# A helical minibinder against bacterial TsaB

The target was bacterial TsaB, the dimerization subunit of the tRNA threonylcarbamoyltransferase complex, and the starting design was a 63-residue minibinder.

Target sequence: MILTIRTDKPESEIGLFDSHTKVAYQSWYAHRQLAETIHHRISIILEDNNKTLGDISGIVVYKGPGSFTGLRIGMSVANALAYSMDVPIVAQSGADWTGKGIDALQNGQNENSITPEYGSAANITKPRK

Starting design: NRDRRARERGRADKKIAERLKRVAERFVDRLFEDDEDDDDDERRLVMRALKSVIRWIVRQLAQ

The two are predicted to dock like this:
Amino acid sequence: MILTIRTDKPESEIGLFDSHTKVAYQSWYAHRQLAETIHHRISIILEDNNKTLGDISGIVVYKGPGSFTGLRIGMSVANALAYSMDVPIVAQSGADWTGKGIDALQNGQNENSITPEYGSAANITKPRK
Amino acid sequence: NRDRRARERGRADKKIAERLKRVAERFVDRLFEDDEDDDDDERRLVMRALKSVIRWIVRQLAQ
């Protein structure tokens, strides 16, 4: 299963995909409650589909543009999930971000960790180690 | 030998949780590296979300 996460605006979205087939989808009005609700929503979508964290094989995250706070929360959660489960993670933008992300994962791409696009290159230390 | 493996698994789980916490804190530091405005409140919010997710992940791995 591929987990997708999008948190660029007050209404946040998560999805579960079997390859390119959307198996489950949830959206909720998270607004200022995103930090408290996102992990619970991920737990619910997995449980409702008889899945566990161990069933996740990759993560696609929407990287922006959008709310910096929302994007940072979503990316932090996604980075922690990918690292803890040792699964690949990719970030995408644009209208077909889920499809592009699933293609990237199927091609063996892994960004290892992700950051939002602000239009400036941060001093990013390599995360290998 | 069998008791040894059970103890080793328990230590490995704690080691993974500590490593996850350190890595997660580094991810947060990078996310706020370029933002000069209102970082303290946003950083605390992101850290709260991350701590909640890590706690949930650790519970799932212990099962």
């Amino acid at each position: 299963m591929i987990l997708t996460i999008r948190t660029d605006k007050p209404e946040s979205e998560i999805g579960l995909f079997d390859s390119h087939t959307k198996v489950a989808y949830q959206s909720w009005y998270a607004h200022r409650q995103l930090a408290e609700t996102i992990h619970h929503r991920i737990s619910i979508i997995l449980e409702d589909n008889n899945k566990t964290l161990g069933d996740i094989s990759g993560i696609v995250v929407y990287k922006g543009p959008g709310s910096f706070t929302g994007l940072r929360i979503g990316m932090s959660v996604a980075n922690a999930l990918a690292y803890s489960m040792d699964v690949p993670i990719v970030a995408q933008s644009g209208a077909d971000w889920t499809g592009k992300g699933i293609d990237a994962l199927q091609n063996g791409q892994n960004e290892n960790s992700i950051t939002p696009e602000y239009g400036s290159a941060a001093n990013i230390t390599k995360p290998r180690k | 030998n069998r008791d040894r493996r059970a103890r080793e698994r328990g230590r490995a789980d704690k080691k993974i949780a500590e490593r996850l916490k350190r890595v997660a804190e580094r991810f947060v530091d990078r996310l706020f590296e370029d933002d000069e405005d209102d970082d303290d409140d946003e950083r605390r919010l992101v850290m709260r979300a991350l701590k909640s997710v890590i706690r949930w992940i650790v519970r799932q791995l212990a099962q």

The binder laid two helices, joined by an acidic loop, across a largely helical surface. On its first helix, R19, L20 and V23 gathered around target Y83, while L31 and F32 leaned against target R72. That arginine also formed salt bridges with binder D35 in the loop and E42 in the second helix. The rest of the second helix ran past target A35, S76 and H39 toward target L81 and L53.

All structures and changes in binding described here came from computation, not from measurement. Each round applied its swaps to the best design so far, called the working design.

## Round 1: R19W, V46N and I57T

The outcome of R19W, V46N and I57T was a large predicted loss of binding. R19 had touched target Y83, while on the second helix V46 had met target R72 and I73, and I57 target L81 and S84. The variant could not be placed reliably. Making hydrophobic contacts polar may have been costly, but no single swap could be blamed.

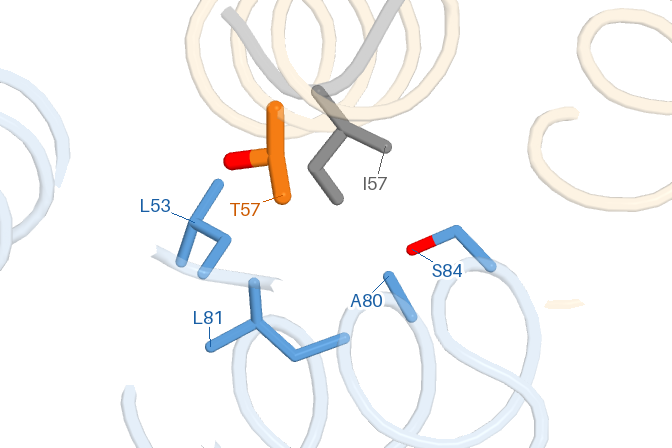
I57T near target L81 and S84, with the old side chain gray, the new one orange and target residues blue. Only one of the repeated predictions is pictured each time, with dashes for its possible hydrogen bonds; the text goes by what most predictions agree on, which may be fewer bonds.

## Round 2: F27S, V46T and I57L

The variant with F27S, V46T and I57L lost predicted affinity. On the first helix, F27 had rested against target N79 and S113. Serine removed its ring, threonine added polarity beside target I73, and leucine shifted the branch facing target L81. Without a dependable model of the complex, their separate effects remained unknown.

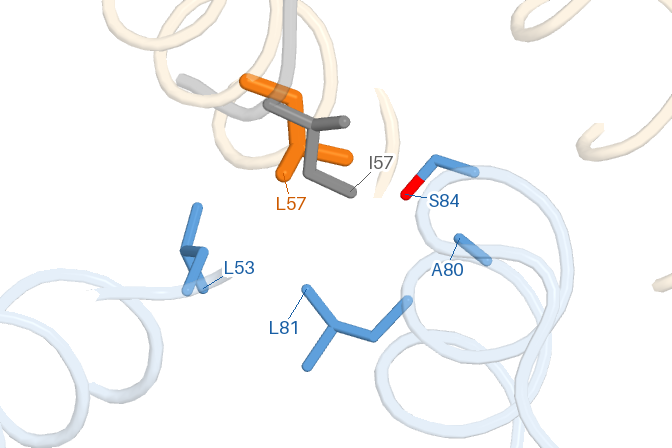
I57L beside target L53, A80, L81 and S84.

## Round 3: F27H, R30V and A49F

Together, F27H, R30V and A49F amounted to a predicted downgrade. Histidine made the ring near target N79 more polar, and valine could not reproduce an arginine side chain's hydrogen bonding near target S113. On the second helix, A49 had sat against target A35, where phenylalanine may have lacked room. The variant's placement was too uncertain to tell.

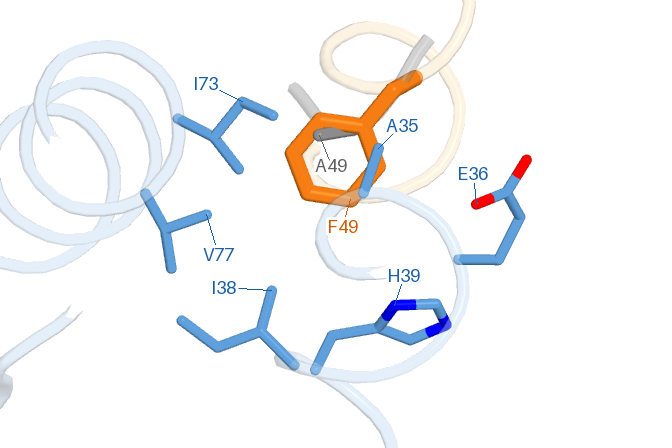
A49F among target A35, H39, I73 and V77.

## Round 4: L20F, F32E and L50M

The computed verdict on L20F, F32E and L50M was weaker binding. L20 had contacted target Y83 and S84, F32 target R72, and the second helix's L50 target S76. No convincing bound arrangement emerged. Glutamate can pair with arginine, but it lacks the broad face that phenylalanine offered, which may have contributed.

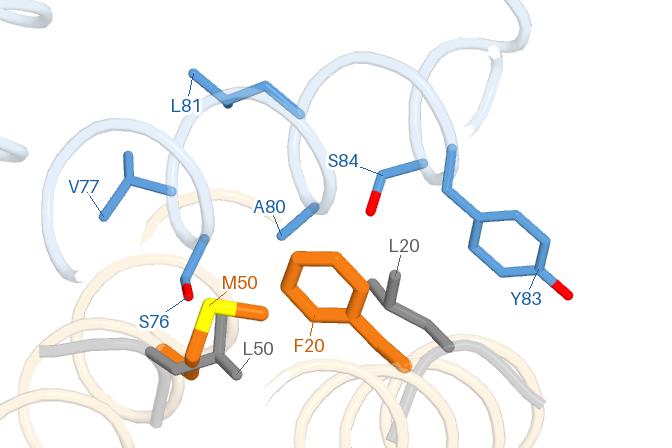
L20F and L50M with target S76, A80, Y83 and S84.

## Round 5: L31M, D39E and A49Y

L31M, D39E and A49Y resulted in a predicted loss of binding, leaving the starting design in place. L31 had nestled among target R72, S76, T115 and P116, whereas D39 in the binder's loop had no lasting contact. The new contacts could not be established. Either a disturbed fit at position 31 or a bulky ring beside target A35 could account for the loss.

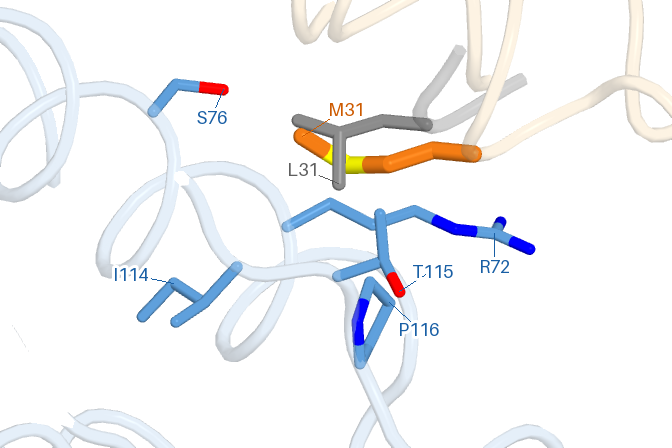
L31M near target R72, S76, T115 and P116.

## Round 6: D34G, S52N and W56Y

The variant with D34G, S52N and W56Y gained predicted affinity and became the working design. On the second helix, N52 kept serine's contact with target H39 and added a hydrogen bond to the backbone of target A35, plausibly through its longer reach. Y56 retained target S43 and L53 but gave up tryptophan's contacts with target H39, I42 and L46.

Loop position 34 made no persistent contact before or after. Elsewhere, binder V53 reached target L81, and V46 left target I73. The new hydrogen bond was an attractive explanation, but the gain belonged to the swaps jointly.

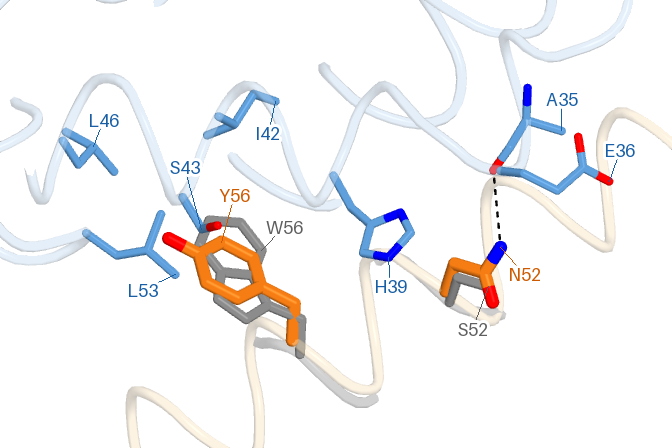
W56Y and S52N with target A35, H39, S43 and L53.

## Round 7: A49L

A49L was a large downgrade to predicted binding. Alanine had fitted against target A35, and with leucine no reliable complex was found. Because this swap stood alone, it suggested that the helix approached the target too closely here to accept much more than a methyl group.

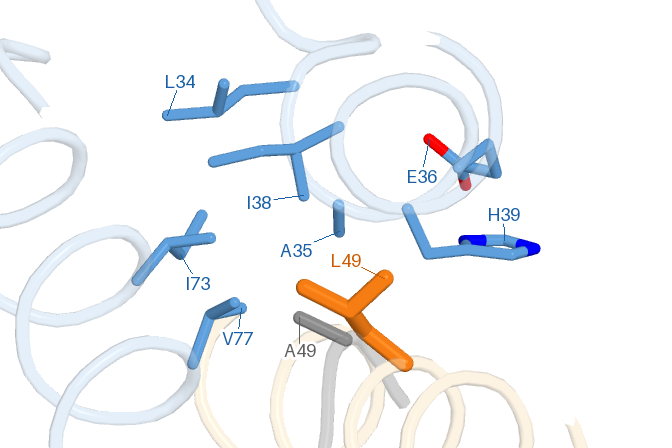
A49L among target A35, I38, I73 and V77.

## Round 8: L50A

The verdict on L50A was improved predicted binding, and the swap was kept. Leucine had pressed against target S76. Alanine only grazed it, and binder V46 gained a backbone hydrogen bond to that serine. Removing bulk probably let the helix settle where its backbone could meet the small polar residue.

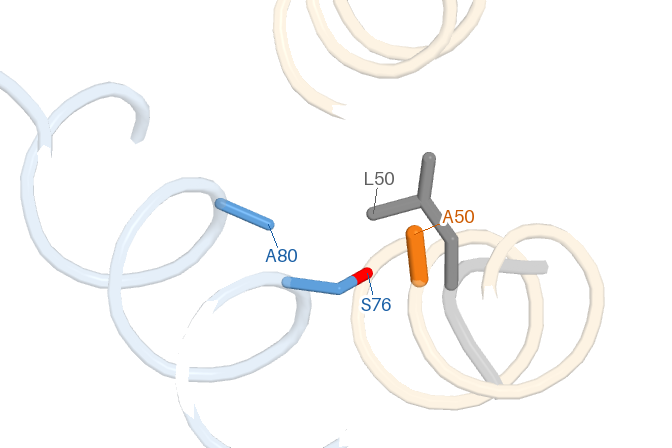
L50A opposite target S76 and A80.

## Round 9: E42A, A50S and Y56D

The outcome of E42A, A50S and Y56D was no real change in predicted binding, and they were not adopted. A42 still touched target T69 but lost the hydrogen bond to it and the salt bridge with target R72. D56 merely brushed target H39 and L53, giving up tyrosine's packing. Meanwhile, S50 formed a hydrogen bond to target S76, and V46 regained target I73, so gains may have offset losses.

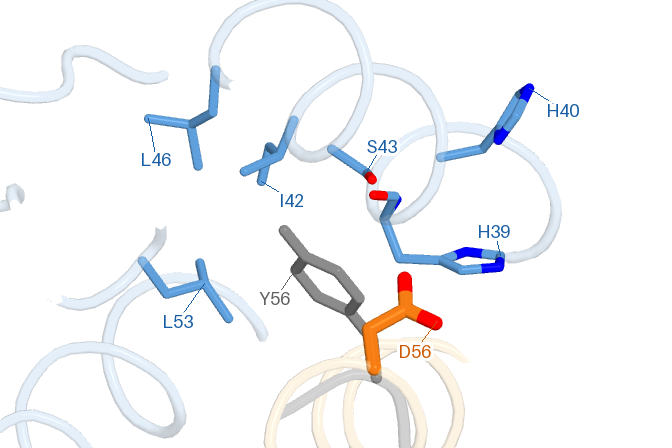
Y56D near target H39, S43 and L53.

## Round 10: A49L alongside A50

The A49L variant, now with alanine at binder position 50, showed a large loss of predicted affinity. The contact with target A35 again gave way to an uncertain placement. Trimming the neighbouring side chain had apparently made no room for leucine.

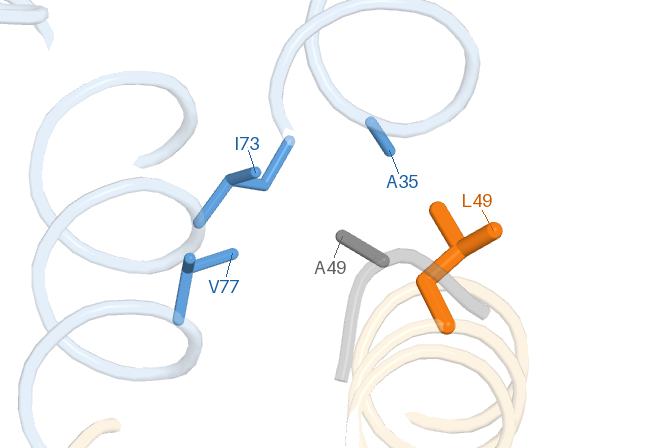
A49L with target A35, I73 and V77.

## Round 11: F32E, G34M and E36L

The binder swaps F32E, G34M and E36L were a steep predicted downgrade. Of the original residues, only F32 had consistently touched the target, at R72, and the variant had no trustworthy pose. Losing that ring was a suspect, as in round 4, although hydrophobic replacements for glycine and glutamate could also have disturbed the loop.

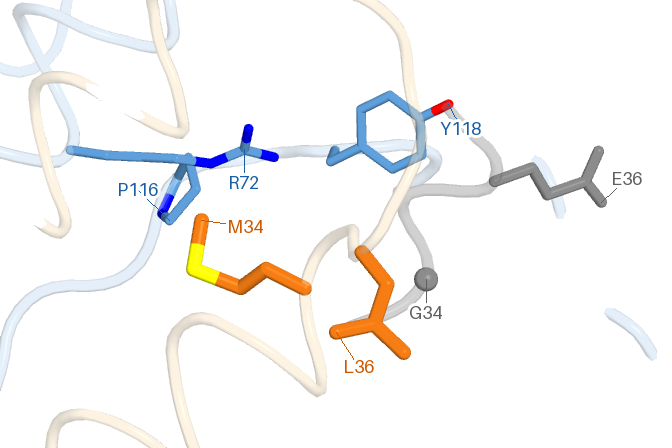
G34M and E36L near target R72, P116 and Y118, with the variant laid onto the earlier design's pose.

## Round 12: V53I

Predicted binding held steady with V53I, which was not retained in this round. From the second helix, isoleucine touched target H39, V77 and L81, just as valine had. This mostly hydrophobic patch seemed to accommodate the extra carbon without rewarding it.

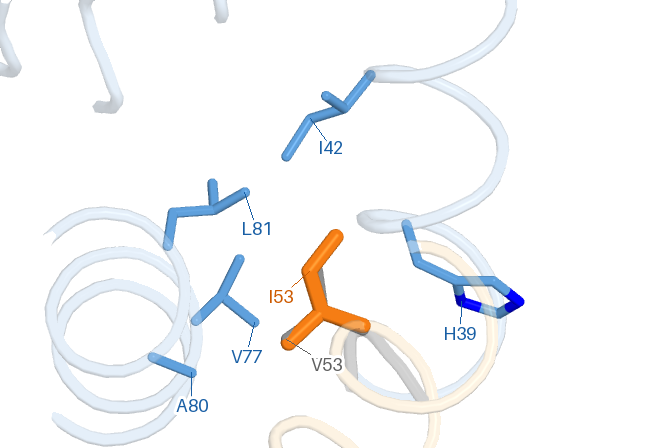
V53I against target H39, V77 and L81.

## Round 13: F27D, F32W and A49V

F27D, F32W and A49V brought a large predicted loss of binding. D27 formed a hydrogen bond to target S113 but surrendered the ring's packing against target N79, Y83 and S113. W32 stayed on target R72, and V49 touched target I73 as well as A35.

Although binder Y56 gained target H39, V53 lost it, and the backbone bond from V46 to target S76 disappeared. Valine may have wedged the second helix outward, but its effect was not isolated.

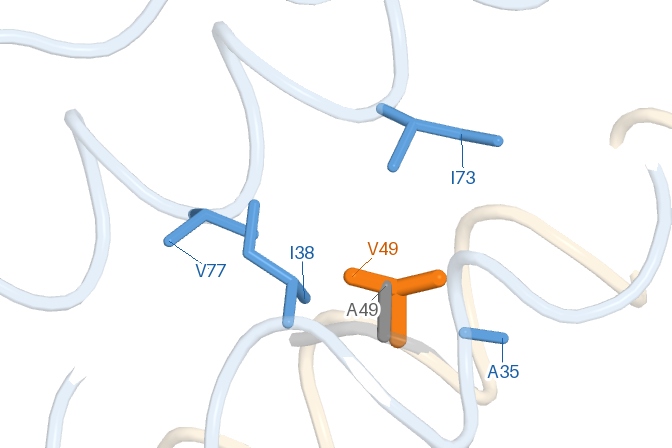
A49V beside target A35, I38, I73 and V77.

## Round 14: F27Q, V53I and I57V

The variant with F27Q, V53I and I57V gained predicted affinity and became the working design. Q27 let go of target Y83 and S113 but stayed against target N79 and formed a hydrogen bond to its backbone. I53 kept valine's partners, while V57 held target L53 and S84 and released target L81. Since V53I alone had been neutral, glutamine's amide or the smaller residue at 57 probably helped, perhaps in combination with it.

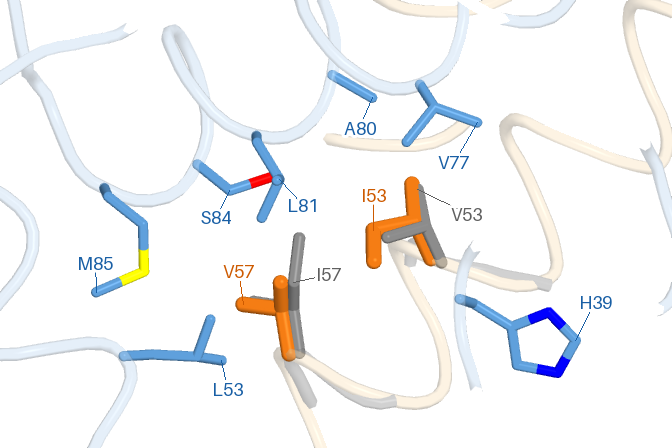
V53I and I57V with target H39, L53, V77, L81 and S84.

## Round 15: Q27N, F32Y and A50G

Q27N, F32Y and A50G added up to a downgrade in modelled binding. The shorter N27 touched target N79 without the backbone hydrogen bond, suggesting that reach mattered. Y32 remained against target R72, and G50 made a backbone hydrogen bond to target S76, though glycine tends to destabilize helices.

Binder V46 regained target I73, but R19 and R30 lost hydrogen bonds to target Y83 and S113, respectively, and E42 lost its salt bridge with target R72.

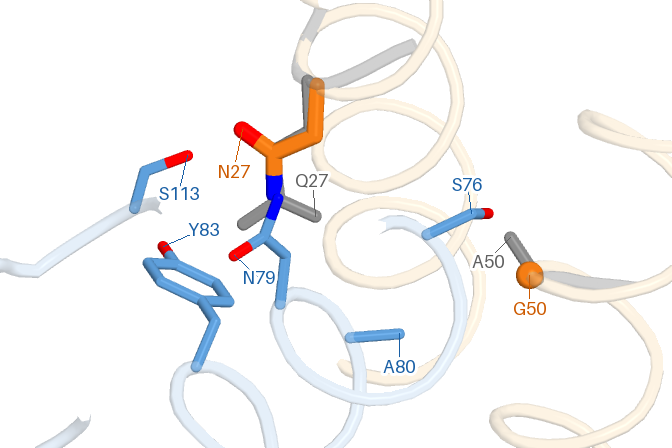
Q27N and A50G near target S76, N79 and A80.

## Round 16: R48F, A50K and I53M

The computed verdict on R48F, A50K and I53M was much weaker binding. On the second helix, F48 traded a salt bridge with target E36 for packing against target A35 and E36. K50 pressed on target S76 and A80, which alanine had only skimmed, and hydrogen-bonded to the serine's backbone. M53 added target I42 to its partners, while binder R30 lost its bond to target S113. The added packing may have been outweighed by the lost ion pair and a charge lodged in tight quarters.

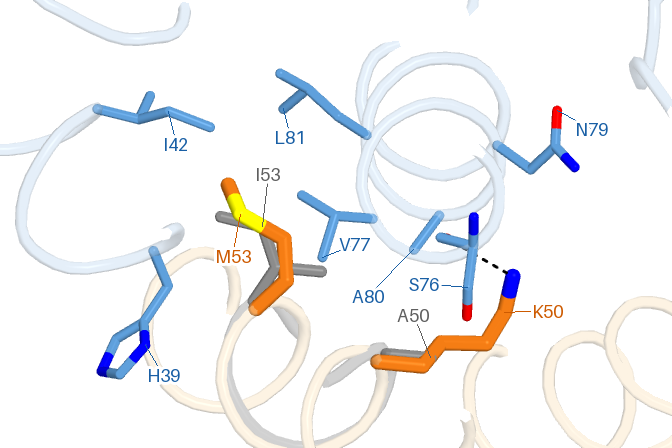
I53M and A50K among target H39, I42, S76 and A80.

## The resulting design

The best design overall came from round 14. It carried F27Q, D34G, L50A, S52N, V53I, W56Y and I57V, had a confidently modelled interface, and was predicted to bind far better than the start.

Final sequence: NRDRRARERGRADKKIAERLKRVAERQVDRLFEGDEDDDDDERRLVMRAAKNIIRYVVRQLAQ

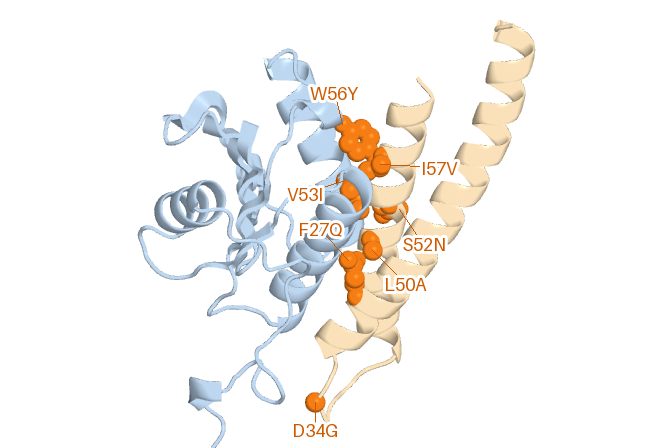
The final complex, with the target pale blue, the binder pale orange and side chains that differ from the start as orange spheres.

## What TsaB wants from a binder

The predictions most clearly favored small side chains in the middle of the second helix. Alanine beat leucine in single swaps at both binder position 49, against target A35, and position 50, opposite target S76. Farther along, they favored valine or isoleucine at 53 for target H39, V77 and L81, and accepted tyrosine at 56 and valine at 57 against target L53.

Amides able to reach the target's backbone also appeared in improved designs, with binder Q27 bonding to target N79 and N52 to target A35, though neither was tested alone. The best model surrounded target Y83 with binder R19, L20 and V23, and paired target E36 with binder R48. It gave target R72 both nonpolar packing, from binder L31 and F32, and acidic partners, D35 and E42, although E42 was dispensable in one combination.

Above all, the predictions argued against enlarging position 49. With less certainty, because the swaps came in groups, they disfavored replacing F32, making position 46 polar, using short polar residues at 27, and placing lysine or glycine at 50.